The target is a predicted bacterial nucleotidyltransferase.

Target sequence: MEIIDQIISVLEGVEGLKLAIIYGSAVTGTMRGDSDVDIAVLFNHVLDAEQKIELSRLLAQTLRRDVDLVDLAELSGTILKQILCKGRVVIKKDLQALANLYKRMIYNQTDMMPYVIRTLEQRQQRFING

Starting binder: DKSKKKIKMEIKLLELLNELLEVATTGDESAKKKMKEKFKSQLKEAKESGLVSPEILSIFEIIFEVFLN

A model of the two together, with the target as the first chain:
């Protein structure tokens, strides 16, 4: 896709970038001519507000669209789940970092987390006491 | 009893997830092919058990797509 290729061309040379995920209308096929582009990124450090603005301006210049940029390091809950489950990974320089995000998402699911903690504690207790 | 079976199935899936992610990050294509078969089989078992929510099952399918496909 033309927009995805443009995003990759801007981001592939960015120092410290581990992951980039496109989500929202750009992935669902509902994008209009003036729609914002939703991009989630993960760097080797947590981005401050100035860094987010600077990167979104760089992307917006190439895409000729407004860019809504979020830092994956700061996300949890429903928004992290939406990005990981409905987004498209376009930069994957650190596969372990991506794996850790999916593990964080799964462990935070209500259906499993209480059971997981209890069972892992039982396995750790056996290791420590034994 | 039903609670114990659900916990066991969920632990099995989390162990499968950890194995899948380790195989996916190693880069070994032979191990990835074997993991694909194991993942599909165990996910089918989890679906048929009725013990795991459809939401969790769909997340596991997404993880398979991202890491092994």
């Amino acid at each position: 896709m033309e927009i995805i290729d443009q995003i990759i061309s801007v981001l592939e040379g960015v120092e410290g970038l581990k992951l980039a995920i496109i989500y929202g209308s750009a992935v669902t096929g509902t994008m209009r001519g003036d729609s914002d582009v939703d991009i989630a990124v993960l760097f080797n450090h947590v981005l401050d507000a100035e860094q987010k603005i600077e990167l979104s301006r760089l992307l917006a210049q190439t895409l000729r669209r407004d860019v809504d940029l979020v830092d994956l390091a700061e996300l949890s809950g429903t928004i992290l789940k939406q990005i990981l489950c409905k987004g498209r990974v376009v930069i994957k320089k650190d596969l372990q970092a991506l794996a850790n995000l999916y593990k964080r998402m799964i462990y935070n699911q209500t259906d499993m987390m209480p059971y997981v903690i209890r069972t892992l504690e039982q396995r750790q207790q056996r290791f420590i006491n034994g | 009893d039903k609670s114990k079976k659900k916990i066991k199935m969920e632990i099995k899936l989390l162990e499968l997830l950890n194995e899948l992610l380790e195989v996916a990050t190693t880069g070994d294509e032979s191990a990835k092919k074997k993991m694909k078969e194991k993942f599909k089989s165990q996910l089918k078992e989890a679906k048929e058990s009725g013990l795991v929510s459809p939401e969790i099952l769909s997340i596991f399918e997404i993880i398979f797509e991202v890491f092994l496909n």

All structures and changes in binding described here are computed, and none has been checked by experiment.

## Mutant 1

I7→D + T25→S is predicted to be very detrimental to binding, relative to the starting design. D7 still meets target Y115 and adds V116, but it puts a charge against nonpolar surface. S25, lacking threonine's methyl group, lets go of target L95 and Q96. Either replacement could be responsible.

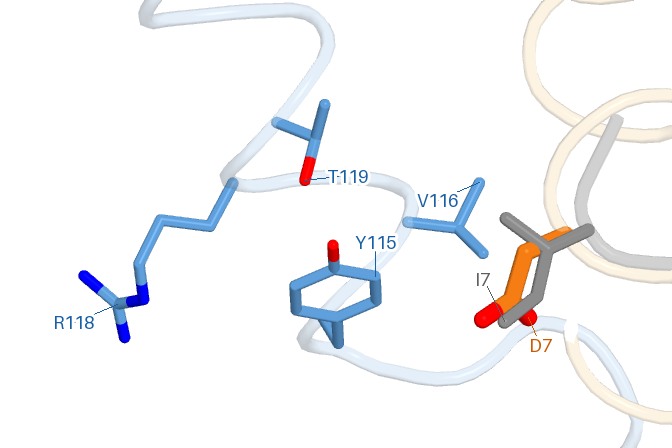
I7→D beside target Y115 and V116, with the old side chain gray, the new one orange and target residues blue. Each close-up shows one of several predicted models, with close polar atoms joined by dashes; the text goes by what most predictions agree on, which may be fewer bonds.

## Mutant 2

Carrying L21→V + V66→E, the binder is predicted to bind more strongly than the starting design. In helix 1, position 21 shifts from target A99 and K103 to L95 and Q96. In helix 3, position 66 leaves target Y102 for a strand, lying against V89 and making a salt bridge and a backbone hydrogen bond with K92. Glutamate suits a neighboring lysine, though the two replacements cannot be credited separately. This becomes the working design.

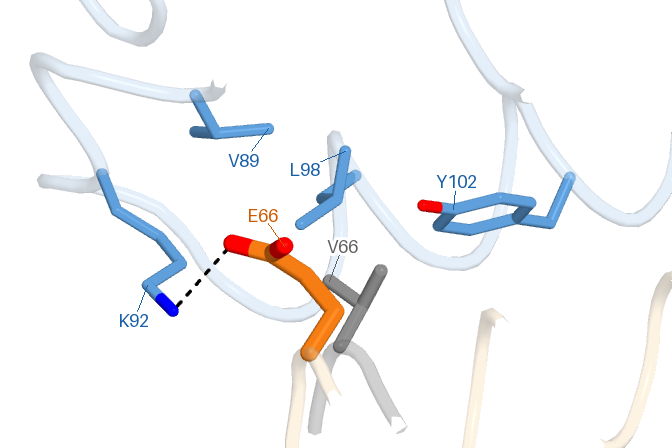
V66→E with target V89, K92 and Y102.

## Mutant 3

As modelled, the E10→K + I11→T mutant looks like a worse binder than the working design. K10 keeps the contact with target M112, but the smaller, polar T11 loses V116 and L120. Binder E15 also loses its salt bridge to target R123, so this stretch of helix 1 seems less well seated.

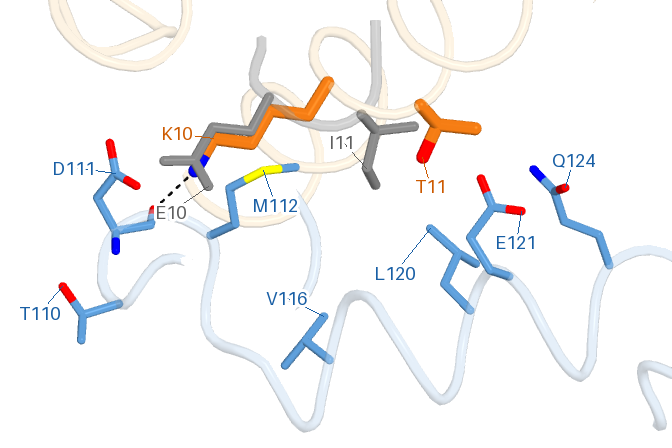
E10→K + I11→T near target M112, V116 and L120.

## Mutant 4

With I7→R + T25→N + M35→E, the binder's predicted hold on the target is weaker. R7 moves from target V116 to M112, and binder I11 and L14 lose contacts with V116 and L120. Position 25 only grazes target L95 either way, and position 35, in helix 2, stays off the interface, so suspicion falls on the arginine.

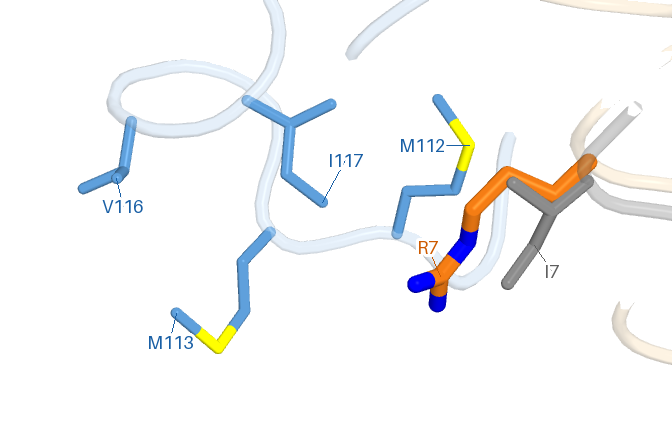
I7→R near target M112 and V116.

## Mutant 5

T25→D + F67→H is expected to harm binding severely, and the mutant cannot be placed reliably on the target. In the working design, F67 sits among target L95, L98, A99 and Y102. A polar histidine should suit that hydrophobic pocket poorly, and an aspartate near L95 may add to the cost.

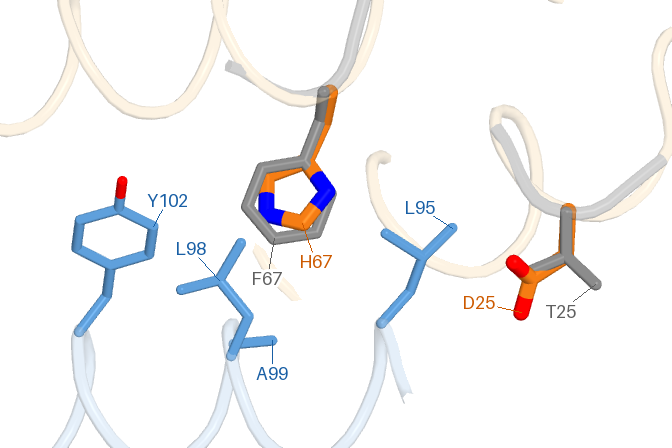
T25→D + F67→H with target L95, L98, A99 and Y102.

## Mutant 6

Carrying L17→G + E55→L, the binder is predicted to be much weaker than the working design, and no reliable complex emerges. Glycine removes the side chain that lay against target A99 and K103, and it tends to destabilize helices. Leucine at 55 removes an acid from the vicinity of target K81, although that contact was light.

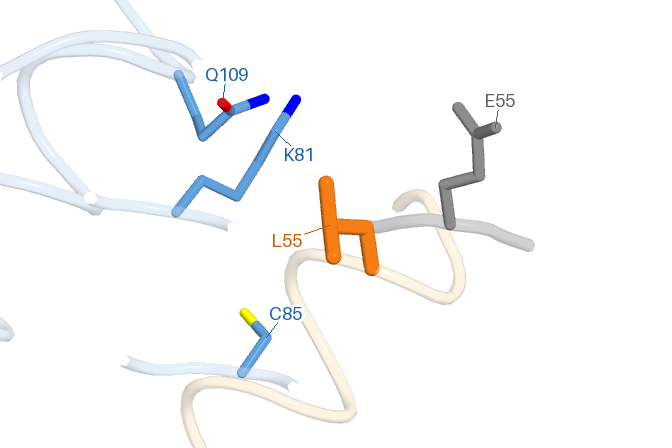
E55→L near target K81 and Q109.

## Mutant 7

The E10→K + F67→V mutant looks like a far worse binder in the prediction. V67 only brushes target L95, giving up L98, A99 and Y102, while K10 shifts from target M112 to T110. Valine is hydrophobic but short, which suggests that the pocket needs to be filled, though K10 may share the blame.

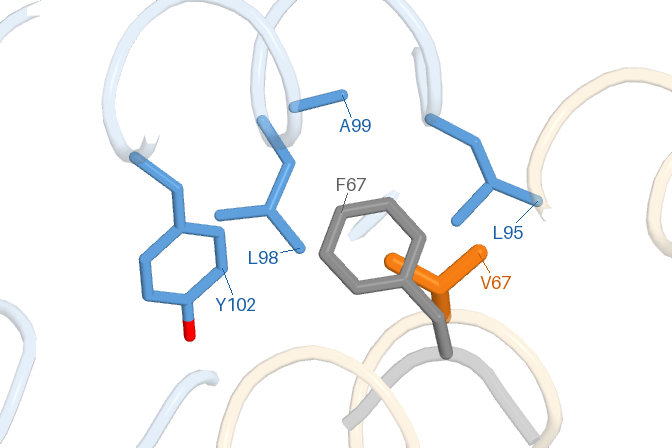
F67→V with target L95, L98, A99 and Y102.

## Mutant 8

With E55→D + E66→V, the modelled hold on the target is essentially unchanged. D55 drops the light contacts with target K81 and Q109. V66 loses V89 and the salt bridge to target K92 but keeps the backbone hydrogen bond. The bridge therefore seems dispensable, hinting that L21→V mattered in mutant 2. The working design keeps both glutamates.

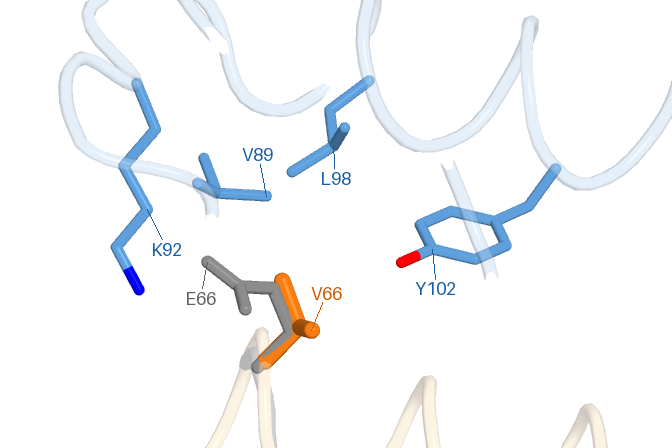
E66→V beside target V89 and K92.

## Mutant 9

N18→Y + E55→Q is predicted to be strongly detrimental to binding. N18 was hydrogen-bonded to target K103, whereas Y18 lies against K103, L120 and Q124. Binder L17 and V21 meanwhile lose target A99 and L95, as though the bulky ring displaces helix 1. Q55 still grazes target K81, but without a complementary charge.

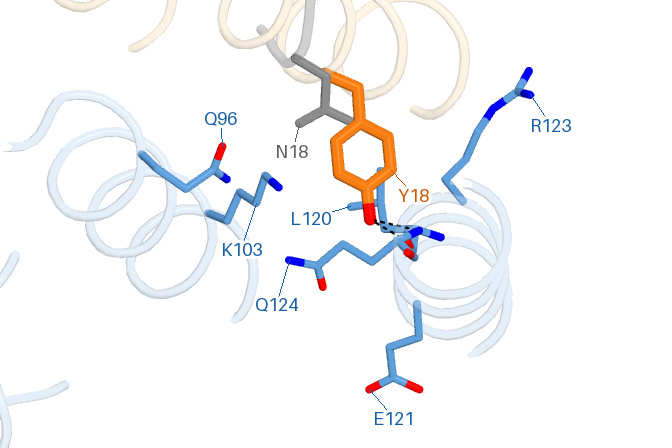
N18→Y among target K103, L120 and Q124.

## Mutant 10

Carrying I11→Y + V21→S + F67→K, the binder is expected to be far weaker, and its position on the target is uncertain. I11 had covered target V116 and L120, V21 had covered L95 and Q96, and F67 had filled its pocket. Each of these nonpolar side chains gives way to a more polar one, so no single cause stands out.

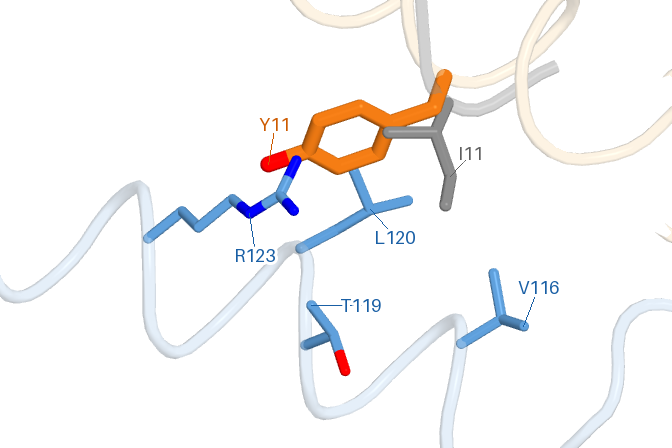
I11→Y near target V116 and L120, with the mutant laid onto the working design's pose.

## Mutant 11

In the prediction, the L14→T + E55→K + F67→L mutant looks like a much poorer binder than the working design. T14 keeps target L120 but loses I106 and M112. K55 brings a positive charge close to target K81. L67 reaches target L95 and L98 but not A99 or Y102, so even leucine covers the pocket incompletely. All three could contribute.

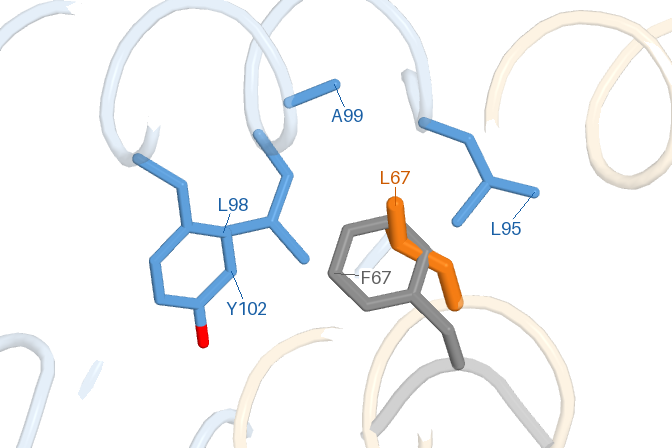
F67→L with target L95, L98, A99 and Y102.

## Mutant 12

With A24→S + I62→R, the predicted hold on the target is weaker. Position 24 just brushes target L95 before and after. R62 hydrogen-bonds to the backbone of target G87 but abandons C85 and Y102, which isoleucine covered. The new bond apparently does not repay the lost hydrophobic contact.

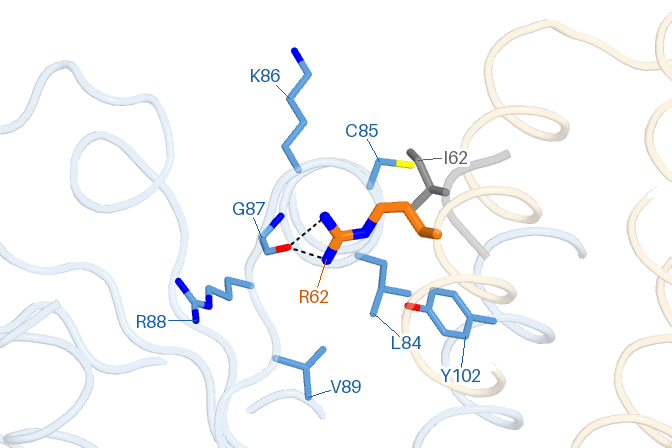
I62→R with target C85, G87 and Y102.

## Mutant 13

I11→W + T25→V + I62→V is expected to be detrimental to binding. W11 leaves target V116 and L120 for M112, and the salt bridge from binder E15 to target R123 disappears. The shorter V62 keeps target Y102 but loses C85. V25 remains marginal at target L95, so a poorer fit at 11 or 62 is the likelier explanation.

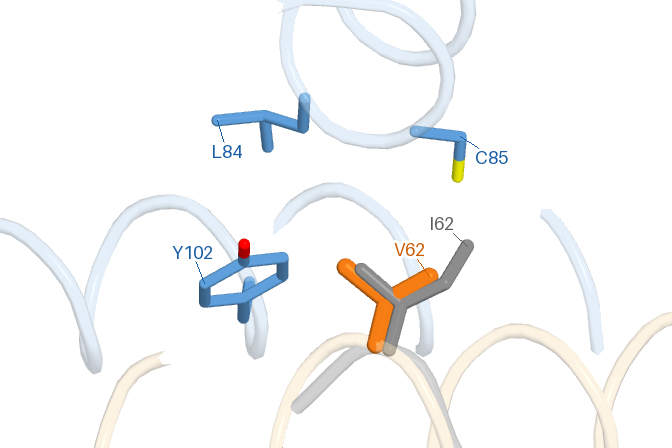
I62→V beside target C85 and Y102.

## Mutant 14

Carrying T25→N + K32→I, the binder is predicted to bind about as well as the working design, which stays as it is. N25 skims target L95 as threonine did, and position 32, in helix 2, makes no lasting target contact. This suggests that T25→N was not the main problem in mutant 4.

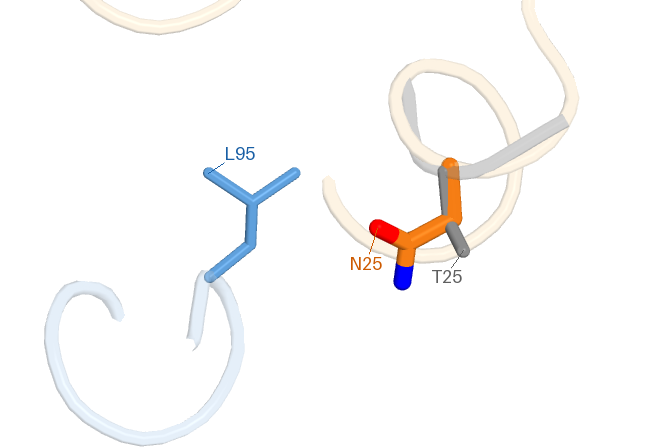
T25→N beside target L95.

## Mutant 15

As modelled, the E10→Y + L14→M + T25→W mutant looks like neither a better nor a worse binder, and it is not kept. Y10 moves from target M112 to M113. M14 retains target I106 and L120, trading M112 for K103, Y107 and M113, while W25 hardly reaches L95. Binder L17 and I56 lose target A99 and T110, which may offset the broader contact at 14.

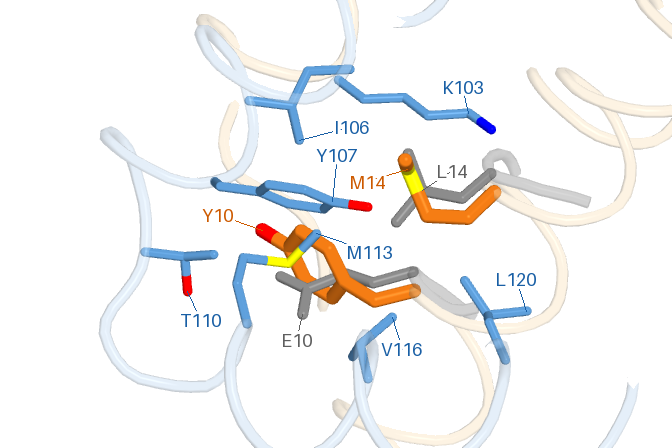
E10→Y + L14→M with target I106, Y107, M113 and L120.

## Mutant 16

With E10→I + N18→Q, the computed hold on the target is stronger. I10 keeps target M112 and adds T110, offering a nonpolar side chain where there was an acid. Q18, one methylene longer than asparagine, retains the hydrogen bond to target K103 and gains one to Q96. Either could explain the gain, and both enter the working design.

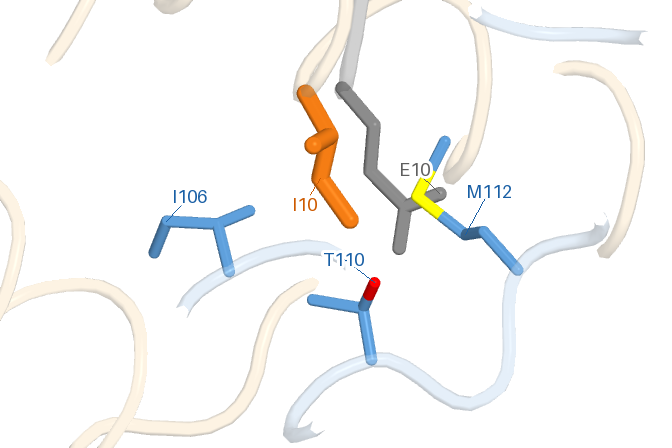
E10→I beside target T110 and M112.

## Mutant 17

I7→M + E22→P + I62→M is predicted to benefit binding, relative to that new working design. M7 extends from target M112 to Y115, and M62 from target C85 to L84 and Y102. Long, flexible methionines plausibly follow these surfaces better than isoleucines. Position 22 has no steady target contact before or after, so contacts say nothing about the proline's role. All three are kept.

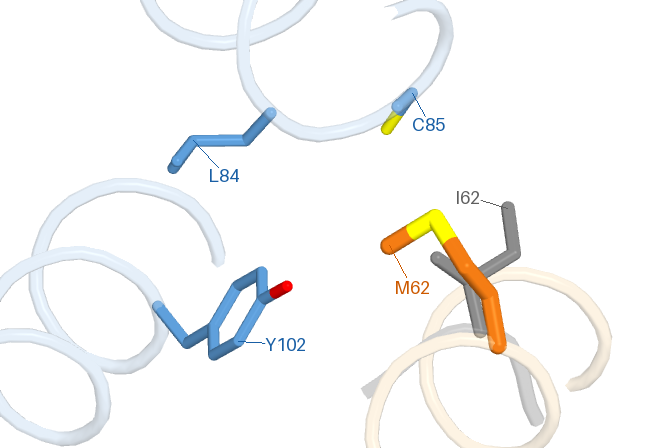
I62→M with target L84, C85 and Y102.

## What the target favors

The best design is mutant 17, predicted to bind far better than the start and to form a well-defined interface. It carries I7→M + E10→I + N18→Q + L21→V + E22→P + I62→M + V66→E.

Final binder: DKSKKKMKMIIKLLELLQELVPVATTGDESAKKKMKEKFKSQLKEAKESGLVSPEILSIFEMIFEEFLN

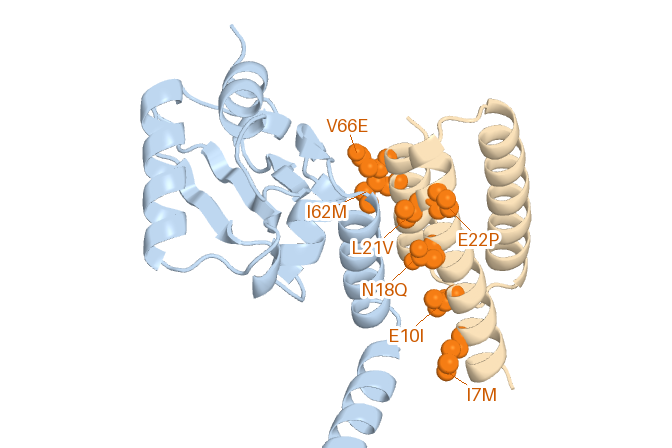
The final complex, with the target pale blue, the binder pale orange and side chains that differ from the start as orange spheres.

The predictions favor a largely hydrophobic face built from binder helices 1 and 3, although every inference rests on replacements made in combination. On helix 1, they favor nonpolar side chains at 7, 10 and 11 around target M112, a long one at 14 against I106 and Y107, leucine at 17 against A99, and valine at 21 against L95 and Q96. On helix 3, I56, I59, F60, M62 and I63 cover the target surface around C85, Y102, I106 and T110. F67 fills the pocket of target L95, L98, A99 and Y102, and every mutant that replaces it is predicted to bind far worse.

The favored polar residues are glutamine at 18, reaching target Q96 and K103, and an acid at 55 near K81. Glutamate at 66 pairs with target K92 but appears optional.

The predictions argue against charges at 7 or 62, lysine at 10 or 55, aromatic bulk at 11 or 18, and shortening the hydrophobic side chains at 11, 14, 17, 62 or 67.